Shaping a nanobody against a LytTR-type domain

The surface this nanobody covers, on an HTH LytTR-type domain-containing protein from Bacteroidota, spans helix, strand and loop. It mixes charged side chains with nonpolar ones and exposed backbone.

Target sequence: METIKYIDNCPQVHVGSRKYLAPDEILHLESDLNYTQILLSNGKKILSSTTLKIIENRLMPFKNFVRINRQSVVNLDLVEKIEDQTLFLPGERKIIFSRRREKAWRNR

Starting nanobody: QWQLVESGGGLVQAGGSLRLSCTASGFTVSTYTMGWYRQTAGNEREWVAFISRSGGTTYADSVKGRFTISRDNAKNTVYLQMNSLKPEDTAVYYCAAKEGGDLFFSWGQGTPVTVSS

Here is the predicted structure of the unmutated complex.
């Protein structure tokens, strides 16, 4: 099983449940017990049987995904703005950096 | 060096249309997430739209259905087609590139849009 494959030179990441997604379509990943809720940039949601940590590790090569807190990984390229610890996402969604992670990210 | 130059702004009556252009030099627009932001006097810049590397688009609720972001890779240019314009769309419009969630660069003064009632 390939964790990353290419279709027409576009990377596709295995996100579990036999699904591949382009990293650019992923807005937010949220831990739900042993499952991951995947919010797409078009507003649709997918539930995956693969844990957040595993999907996070598969997304590392793309550099735009950051672990915000214990429950969330976000595609920072699709974040509208960041004020203090608050990330503002499309669809009027807000996610809060843990204080430690926000400081680490700003000092990277 | 990276540059982004916005153009196409102007004065238009409510209900009208404008197409903004953002031409890049020093990098290829299709390798980054590109976006449009707008700013009114005394306020922070407000996000308007993104176009991802794969061509997927996302819009602020306030412009959804009226604005369309697009890209012409041969001209290394991103567009914002603005239809059904409203006075509240009056702002200076800036384009930007995102790299790994880091800061955008938008050079120049943006392109002003004024929508009269």
């Amino acid at each position: 099983m390939e964790t990353i494959k290419y279709i027409d030179n576009c990377p596709q990441v295995h996100v579990g449940s036999r699904k591949y997604l382009a990293p650019d379509e992923i807005l937010h990943l949220e831990s739900d017990l042993n499952y991951t809720q995947i919010l797409l940039s078009n507003g649709k949601k997918i539930l995956s049987s693969t844990t957040l940590k595993i999907i996070e590790n598969r997304l590392m090569p793309f550099k735009n995904f950051v672990r915000i807190n214990r429950q969330s990984v976000v595609n920072l390229d699709l974040v509208e703005k960041i004020e203090d610890q608050t990330l503002f996402l499309p669809g009027e969604r807000k996610i809060i950096f843990s204080r430690r992670r926000e400081k680490a990210w700003r000092n990277r | 060096q990276w540059q982004l130059v916005e153009s196409g702004g102007g004065l238009v009556q409510a209900g009208g249309s404008l197409r903004l252009s953002c031409t890049a030099s020093g990098f290829t627009v299709s390798t980054y997430t590109m976006g449009w932001y707008r700013q009114t006097a005394g306020n922070e810049r407000e996000w308007v739209a993104f176009i991802s590397r794969s061509g997927g688009t996302t819009y602020a609720d306030s412009v959804k259905g009226r604005f369309t972001i697009s890209r012409d890779n041969a001209k290394n240019t991103v567009y914002l087609q603005m239809n059904s314009l409203k006075p509240e769309d009056t702002a200076v419009y800036y384009c930007a590139a995102k790299e790994g969630g880091d800061l955008f660069f938008s050079w120049g003064q943006g392109t002003p849009v004024t929508v009269s009632s």

All structures and binding outcomes here are computed, not measured. At the start, the binder's CDR2 loop meets target Asp24, CDR1 and CDR3 meet target Asp77, and the framework lies along target Glu80 and Lys81. Every swap is made in the binder, on the best sequence so far, called the working design. Residues are numbered sequentially along each chain.

Our model estimates that Thr33His diminishes binding. Thr33, in CDR1, rests against target Asp77, where a larger imidazole ring may not fit. The mutant cannot be placed reliably on the target, so its contacts are unknown.

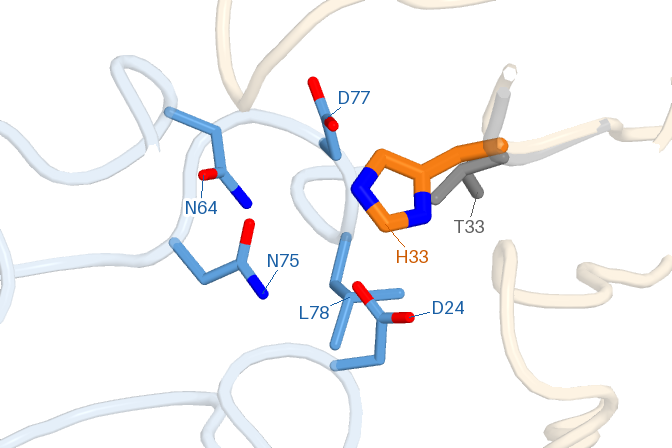
Thr33His overlaid on the working design's pose near target Asp77 and Leu78, with the old side chain gray, the new one orange and target residues blue. Dashes in these pictures mark polar contacts in a single prediction; only those that persist from model to model count as bonds in the text.

The predicted effect of Lys98Phe is that binding gets weaker. Lys98, in CDR3, hydrogen-bonds to the backbone of target Leu76, Asp77 and Val79. An ammonium group suits backbone carbonyls, whereas a phenyl ring cannot donate such bonds, which may explain why no dependable complex emerges.

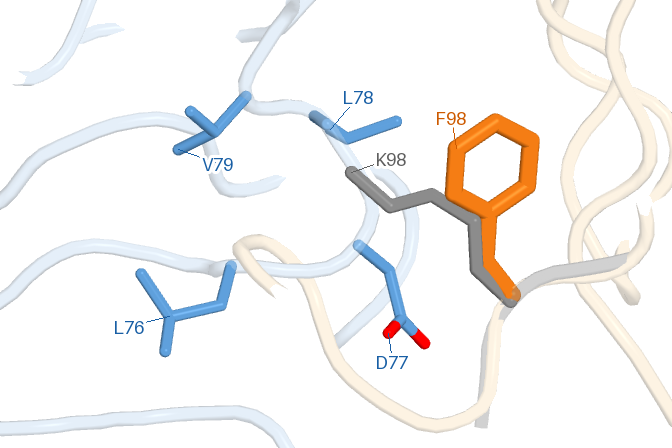
Lys98Phe overlaid on the working design's pose, beside target Leu76 through Val79.

The short version for Arg53His: predicted worse binding. Arg53, in CDR2, holds target Asp24 through a salt bridge and a backbone hydrogen bond. The mutant's placement is uncertain, but histidine, shorter and mostly neutral, probably cannot keep the bridge.

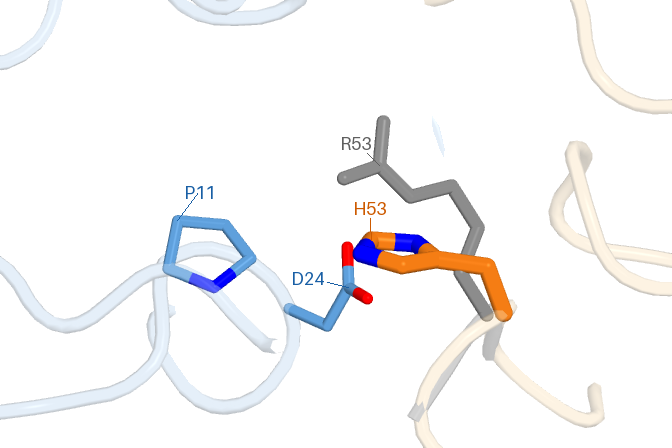
Arg53His overlaid on the working design's pose, near target Pro11 and Asp24.

With Arg53Ser/Gly100Thr in place, the modelled binder appears to underperform the working design. Serine removes the charge facing target Asp24, while threonine enlarges a CDR3 residue whose backbone bonds to target Asp77. No trustworthy structure results, and this pair alone cannot apportion the loss.

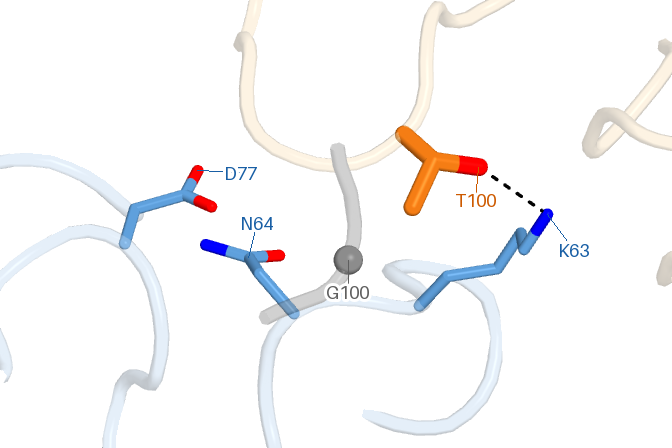
The Gly100Thr swap of the pair, with target Lys63, Asn64 and Asp77.

It seems from the prediction that Phe50Tyr is unfavorable to binding. Phe50, in CDR2, lies against target Leu78 and Val79. Burying a hydroxyl beside these nonpolar residues could be costly, although the mutant's geometry is unresolved.

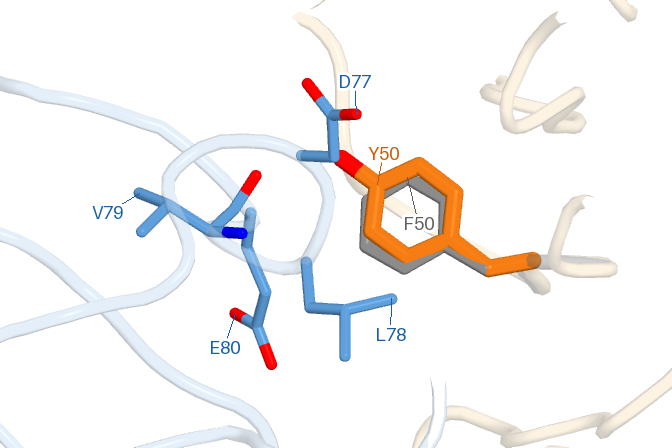
Phe50Tyr overlaid on the working design's pose, beside target Asp77 through Glu80.

The expected effect of Gly101Gln on affinity is detrimental. Gly101, in CDR3, only grazes target Asn64, Leu76, Asp77 and Trp105. The mutant has no clear placement; perhaps the loop needs glycine's small size or backbone freedom.

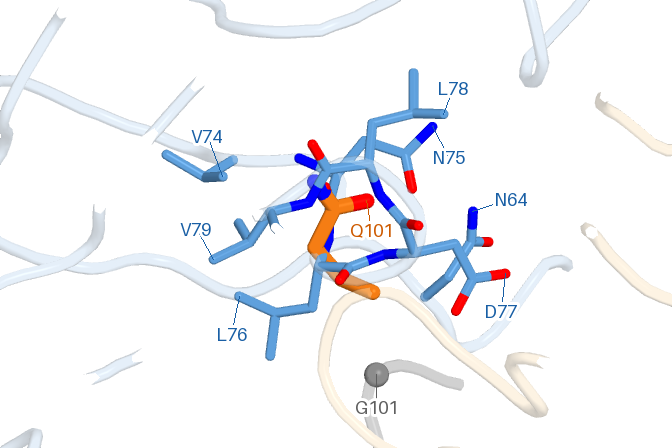
Gly101Gln overlaid on the working design's pose, near target Asn64, Leu76 and Asp77.

Our model estimates that Thr33Val/Arg53Pro weakens binding. Valine removes a hydroxyl beside target Asp77, and proline removes both the charge and the backbone NH facing target Asp24. Either could matter, and the uncertain complex does not distinguish them.

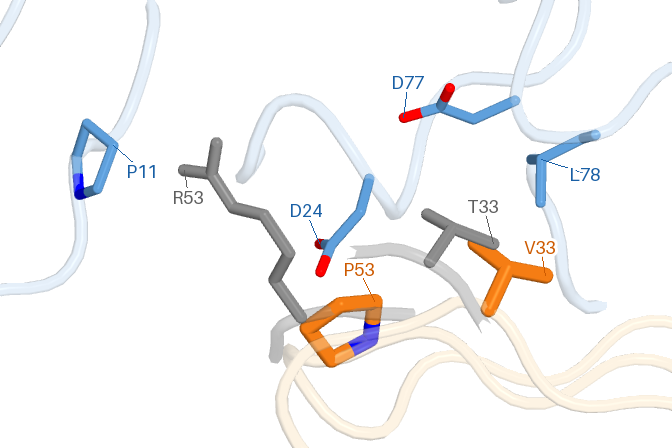
Thr33Val/Arg53Pro, with target Pro11, Asp24, Asp77 and Leu78.

The computed effect of Ser54Asn/Glu99Gln is that binding gets weaker. The backbone of Ser54, in CDR2, bonds to target Asp24, while Glu99, in CDR3, just brushes target Asp77. Asparagine might disturb that bond, but no reliable structure implicates either swap.

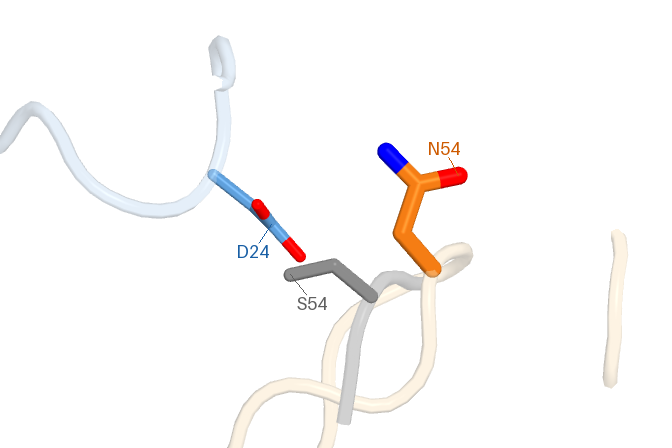
The Ser54Asn swap of the pair, with target Asp24.

For Arg53Phe, the short answer is that binding is expected to worsen. Phenylalanine offers bulk but no charge to target Asp24, and the mutant finds no settled position. Size alone apparently cannot replace arginine.

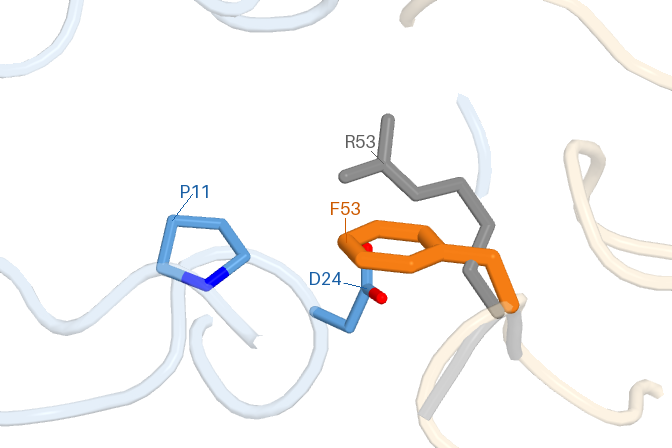
Arg53Phe overlaid on the working design's pose, near target Pro11 and Asp24.

With Glu99Asp in place, the binder is predicted to fall behind the working design. The swap keeps the charge and shortens a residue that scarcely reaches target Asp77. The new geometry is uncertain, and the contacts do not explain the loss.

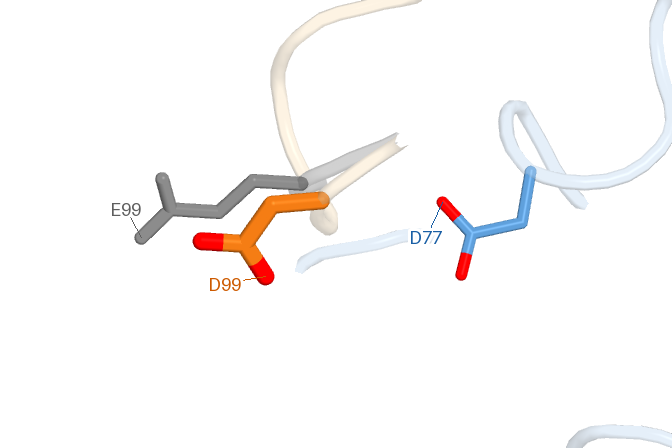
Glu99Asp, with target Asp77.

Gly101Tyr, modelled in the working design, seems unfavorable to binding. Like glutamine, tyrosine turns a glancing approach to target Leu76 and Asp77 into a poorly defined complex. Two dissimilar side chains faring alike suggests a need for glycine itself.

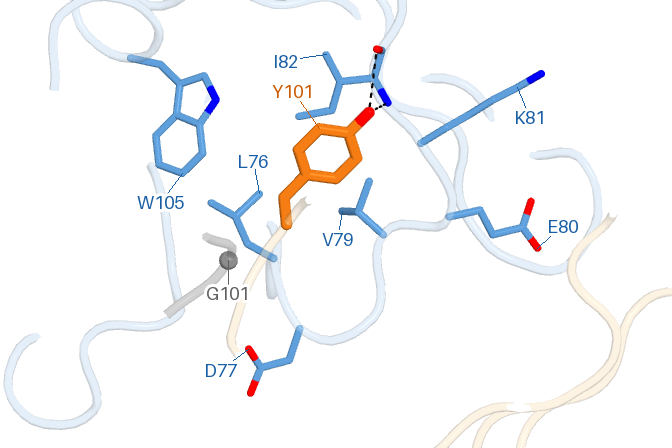
Gly101Tyr, with target Leu76, Asp77, Val79, Ile82 and Trp105.

The expected effect of Gly100Thr on affinity is strongly beneficial. Position 100 trades its backbone bond to target Asp77 for packing against target Lys63 and Asn64. Binder Lys98 also loses its bond to that aspartate's backbone, but binder Leu103 now settles against target Val79, Ile82 and Trp105. Threonine plausibly reseats CDR3 so that nonpolar burial outweighs the lost bonds. This mutant becomes the working design, and it points to Arg53Ser as the liability in the earlier pair.

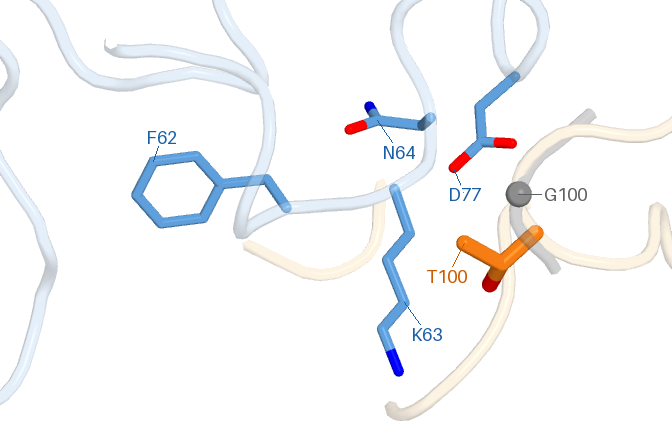
Gly100Thr, with target Phe62, Lys63, Asn64 and Asp77.

Our model estimates that Leu103Phe greatly diminishes binding. Leu103, in CDR3, nestles among target Val79, Ile82, Leu87 and Trp105. Phenylalanine is also hydrophobic, yet yields no credible complex, suggesting that this patch selects for shape and prefers a branched chain to a broad, rigid ring.

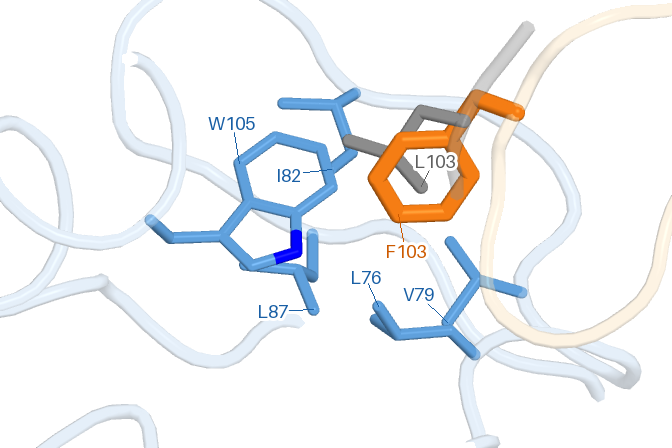
Leu103Phe, with target Val79, Ile82, Leu87 and Trp105.

The predicted effect of Arg53Gly is that binding gets much weaker. In the working design, Arg53 now forms salt bridges with both target Asp24 and Asp77. Glycine can make neither, and the binder's placement becomes unreliable. Every replacement tried here gives up a full positive charge, a plausible common cause.

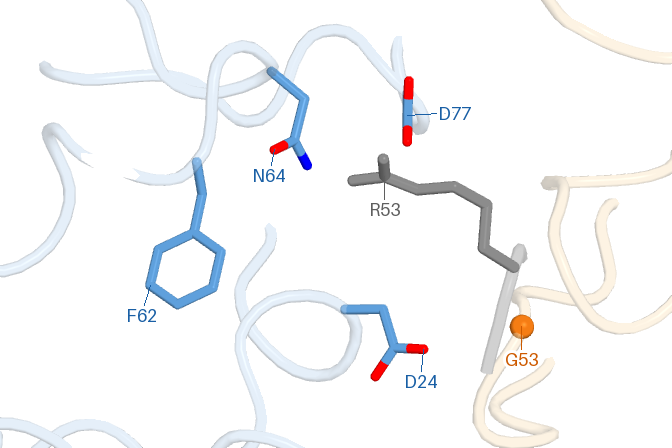
Arg53Gly, with target Asp24, Phe62, Asn64 and Asp77.

The short version for Thr100Phe/Asp102Glu: predicted worse binding. In CDR3, Phe100 still touches target Lys63 but loses target Asn64, while Glu102 preserves a salt bridge to target Arg108. Binder Ser52 gains a hydrogen bond to target Asp24. Poorer packing at position 100 may outweigh that gain, though neither swap is tested alone.

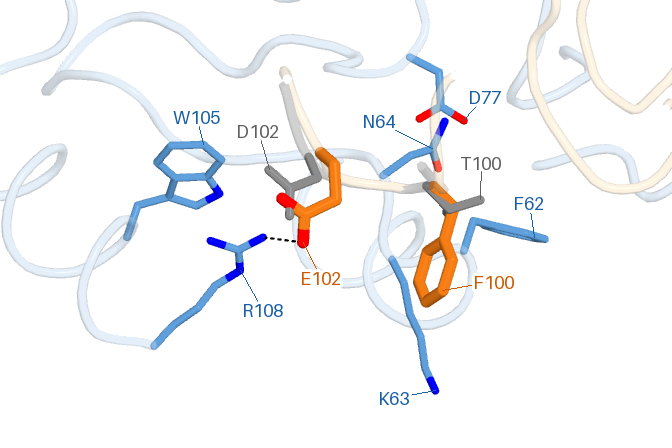
Thr100Phe/Asp102Glu, with target Lys63, Asn64, Trp105 and Arg108.

With Gly56Phe in place, the modelled binder appears to outbind the working design. Gly56, in CDR2, makes no consistent contact, whereas the new ring lies against target Ala22, Asp24 and Glu25. Even acidic residues offer carbon surface, and covering it probably extends the interface. Phe56 is carried forward with Thr100.

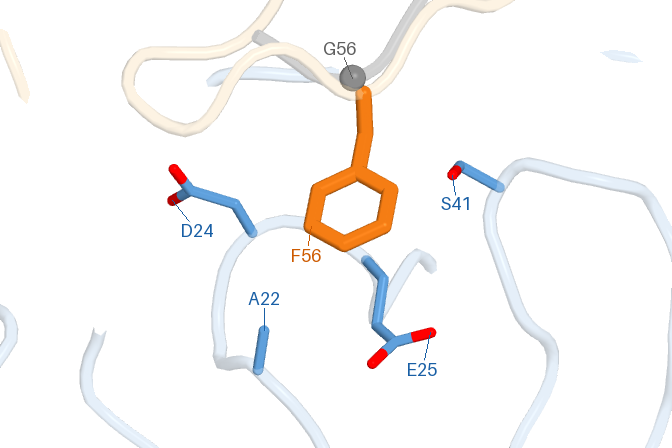
Gly56Phe, with target Ala22, Asp24, Glu25 and Ser41.

It seems from the prediction that Lys98Trp is highly unfavorable to binding. Lys98 still bonds to the backbone of target Leu76 and Val79 and leans on target Asp77. Tryptophan, like phenylalanine before it, leaves the complex undetermined, consistent with a site that needs a slender, charged donor.

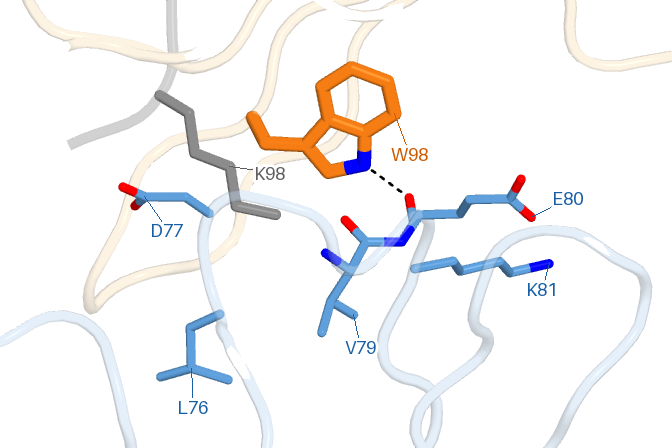
Lys98Trp, with target Leu76, Asp77, Val79 and Glu80.

The expected effect of Asp102Glu/Phe104Glu on affinity is beneficial. Glu102 keeps the salt bridge to target Arg108, and CDR3 position 104 has no lasting target contact before or after. Binder Leu103 picks up target Leu87, a contact also seen at an earlier stage. These small differences do not clearly explain the gain, and neither swap can take sole credit. Both are kept.

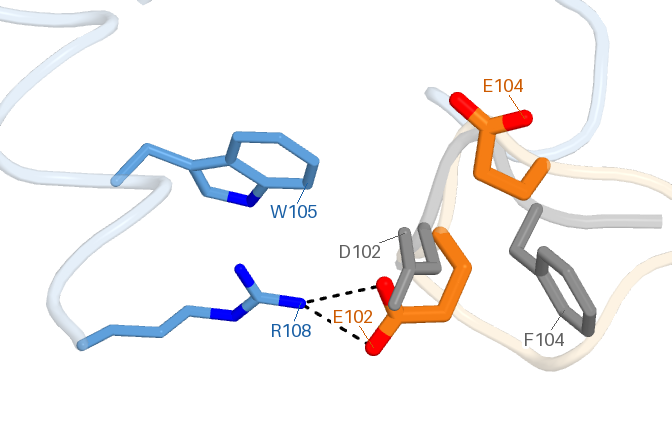
Asp102Glu/Phe104Glu, with target Trp105 and Arg108.

The best design overall carries Gly56Phe/Gly100Thr/Asp102Glu/Phe104Glu. It is predicted to bind far better than the start, with a confidently modelled interface.

Final nanobody: QWQLVESGGGLVQAGGSLRLSCTASGFTVSTYTMGWYRQTAGNEREWVAFISRSGFTTYADSVKGRFTISRDNAKNTVYLQMNSLKPEDTAVYYCAAKETGELEFSWGQGTPVTVSS

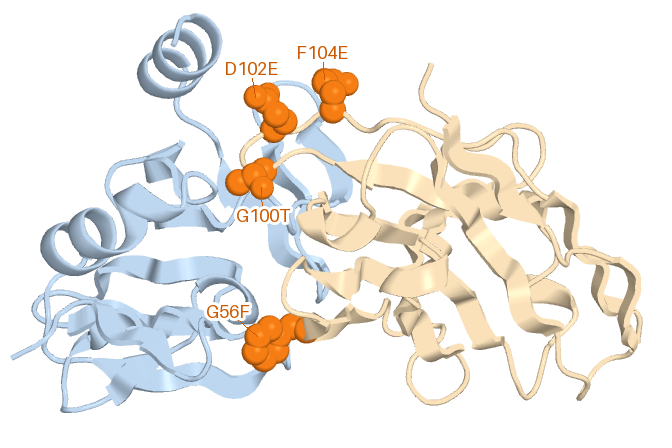
The final complex, with the target pale blue, the binder pale orange and the side chains that differ from the start as orange spheres.

The predictions favor a binder with two positive anchors: Arg53 for target Asp24 and Asp77, and Lys98 for the backbone of target Leu76 and Val79. Around them, they favor nonpolar side chains of fitting shape: Phe50 against target Leu78 and Val79, Leu103 in the patch around target Ile82 and Trp105, and Phe56 over target Ala22 and Glu25. The binder's Ser52 and Ser54 add hydrogen bonds to target Asp24, and its unvaried framework residues Tyr37, Glu44 and Trp47 hold the strand around target Glu80.

In CDR3, the models prefer a compact threonine at 100, glycine at 101 and an acid at 102 facing target Arg108, with Glu102 and Glu104 supported only as a pair. They disfavor removing either anchor's charge, placing rings at binder positions 33, 98 or 103, adding a hydroxyl at 50, shortening Glu99 or enlarging Gly101.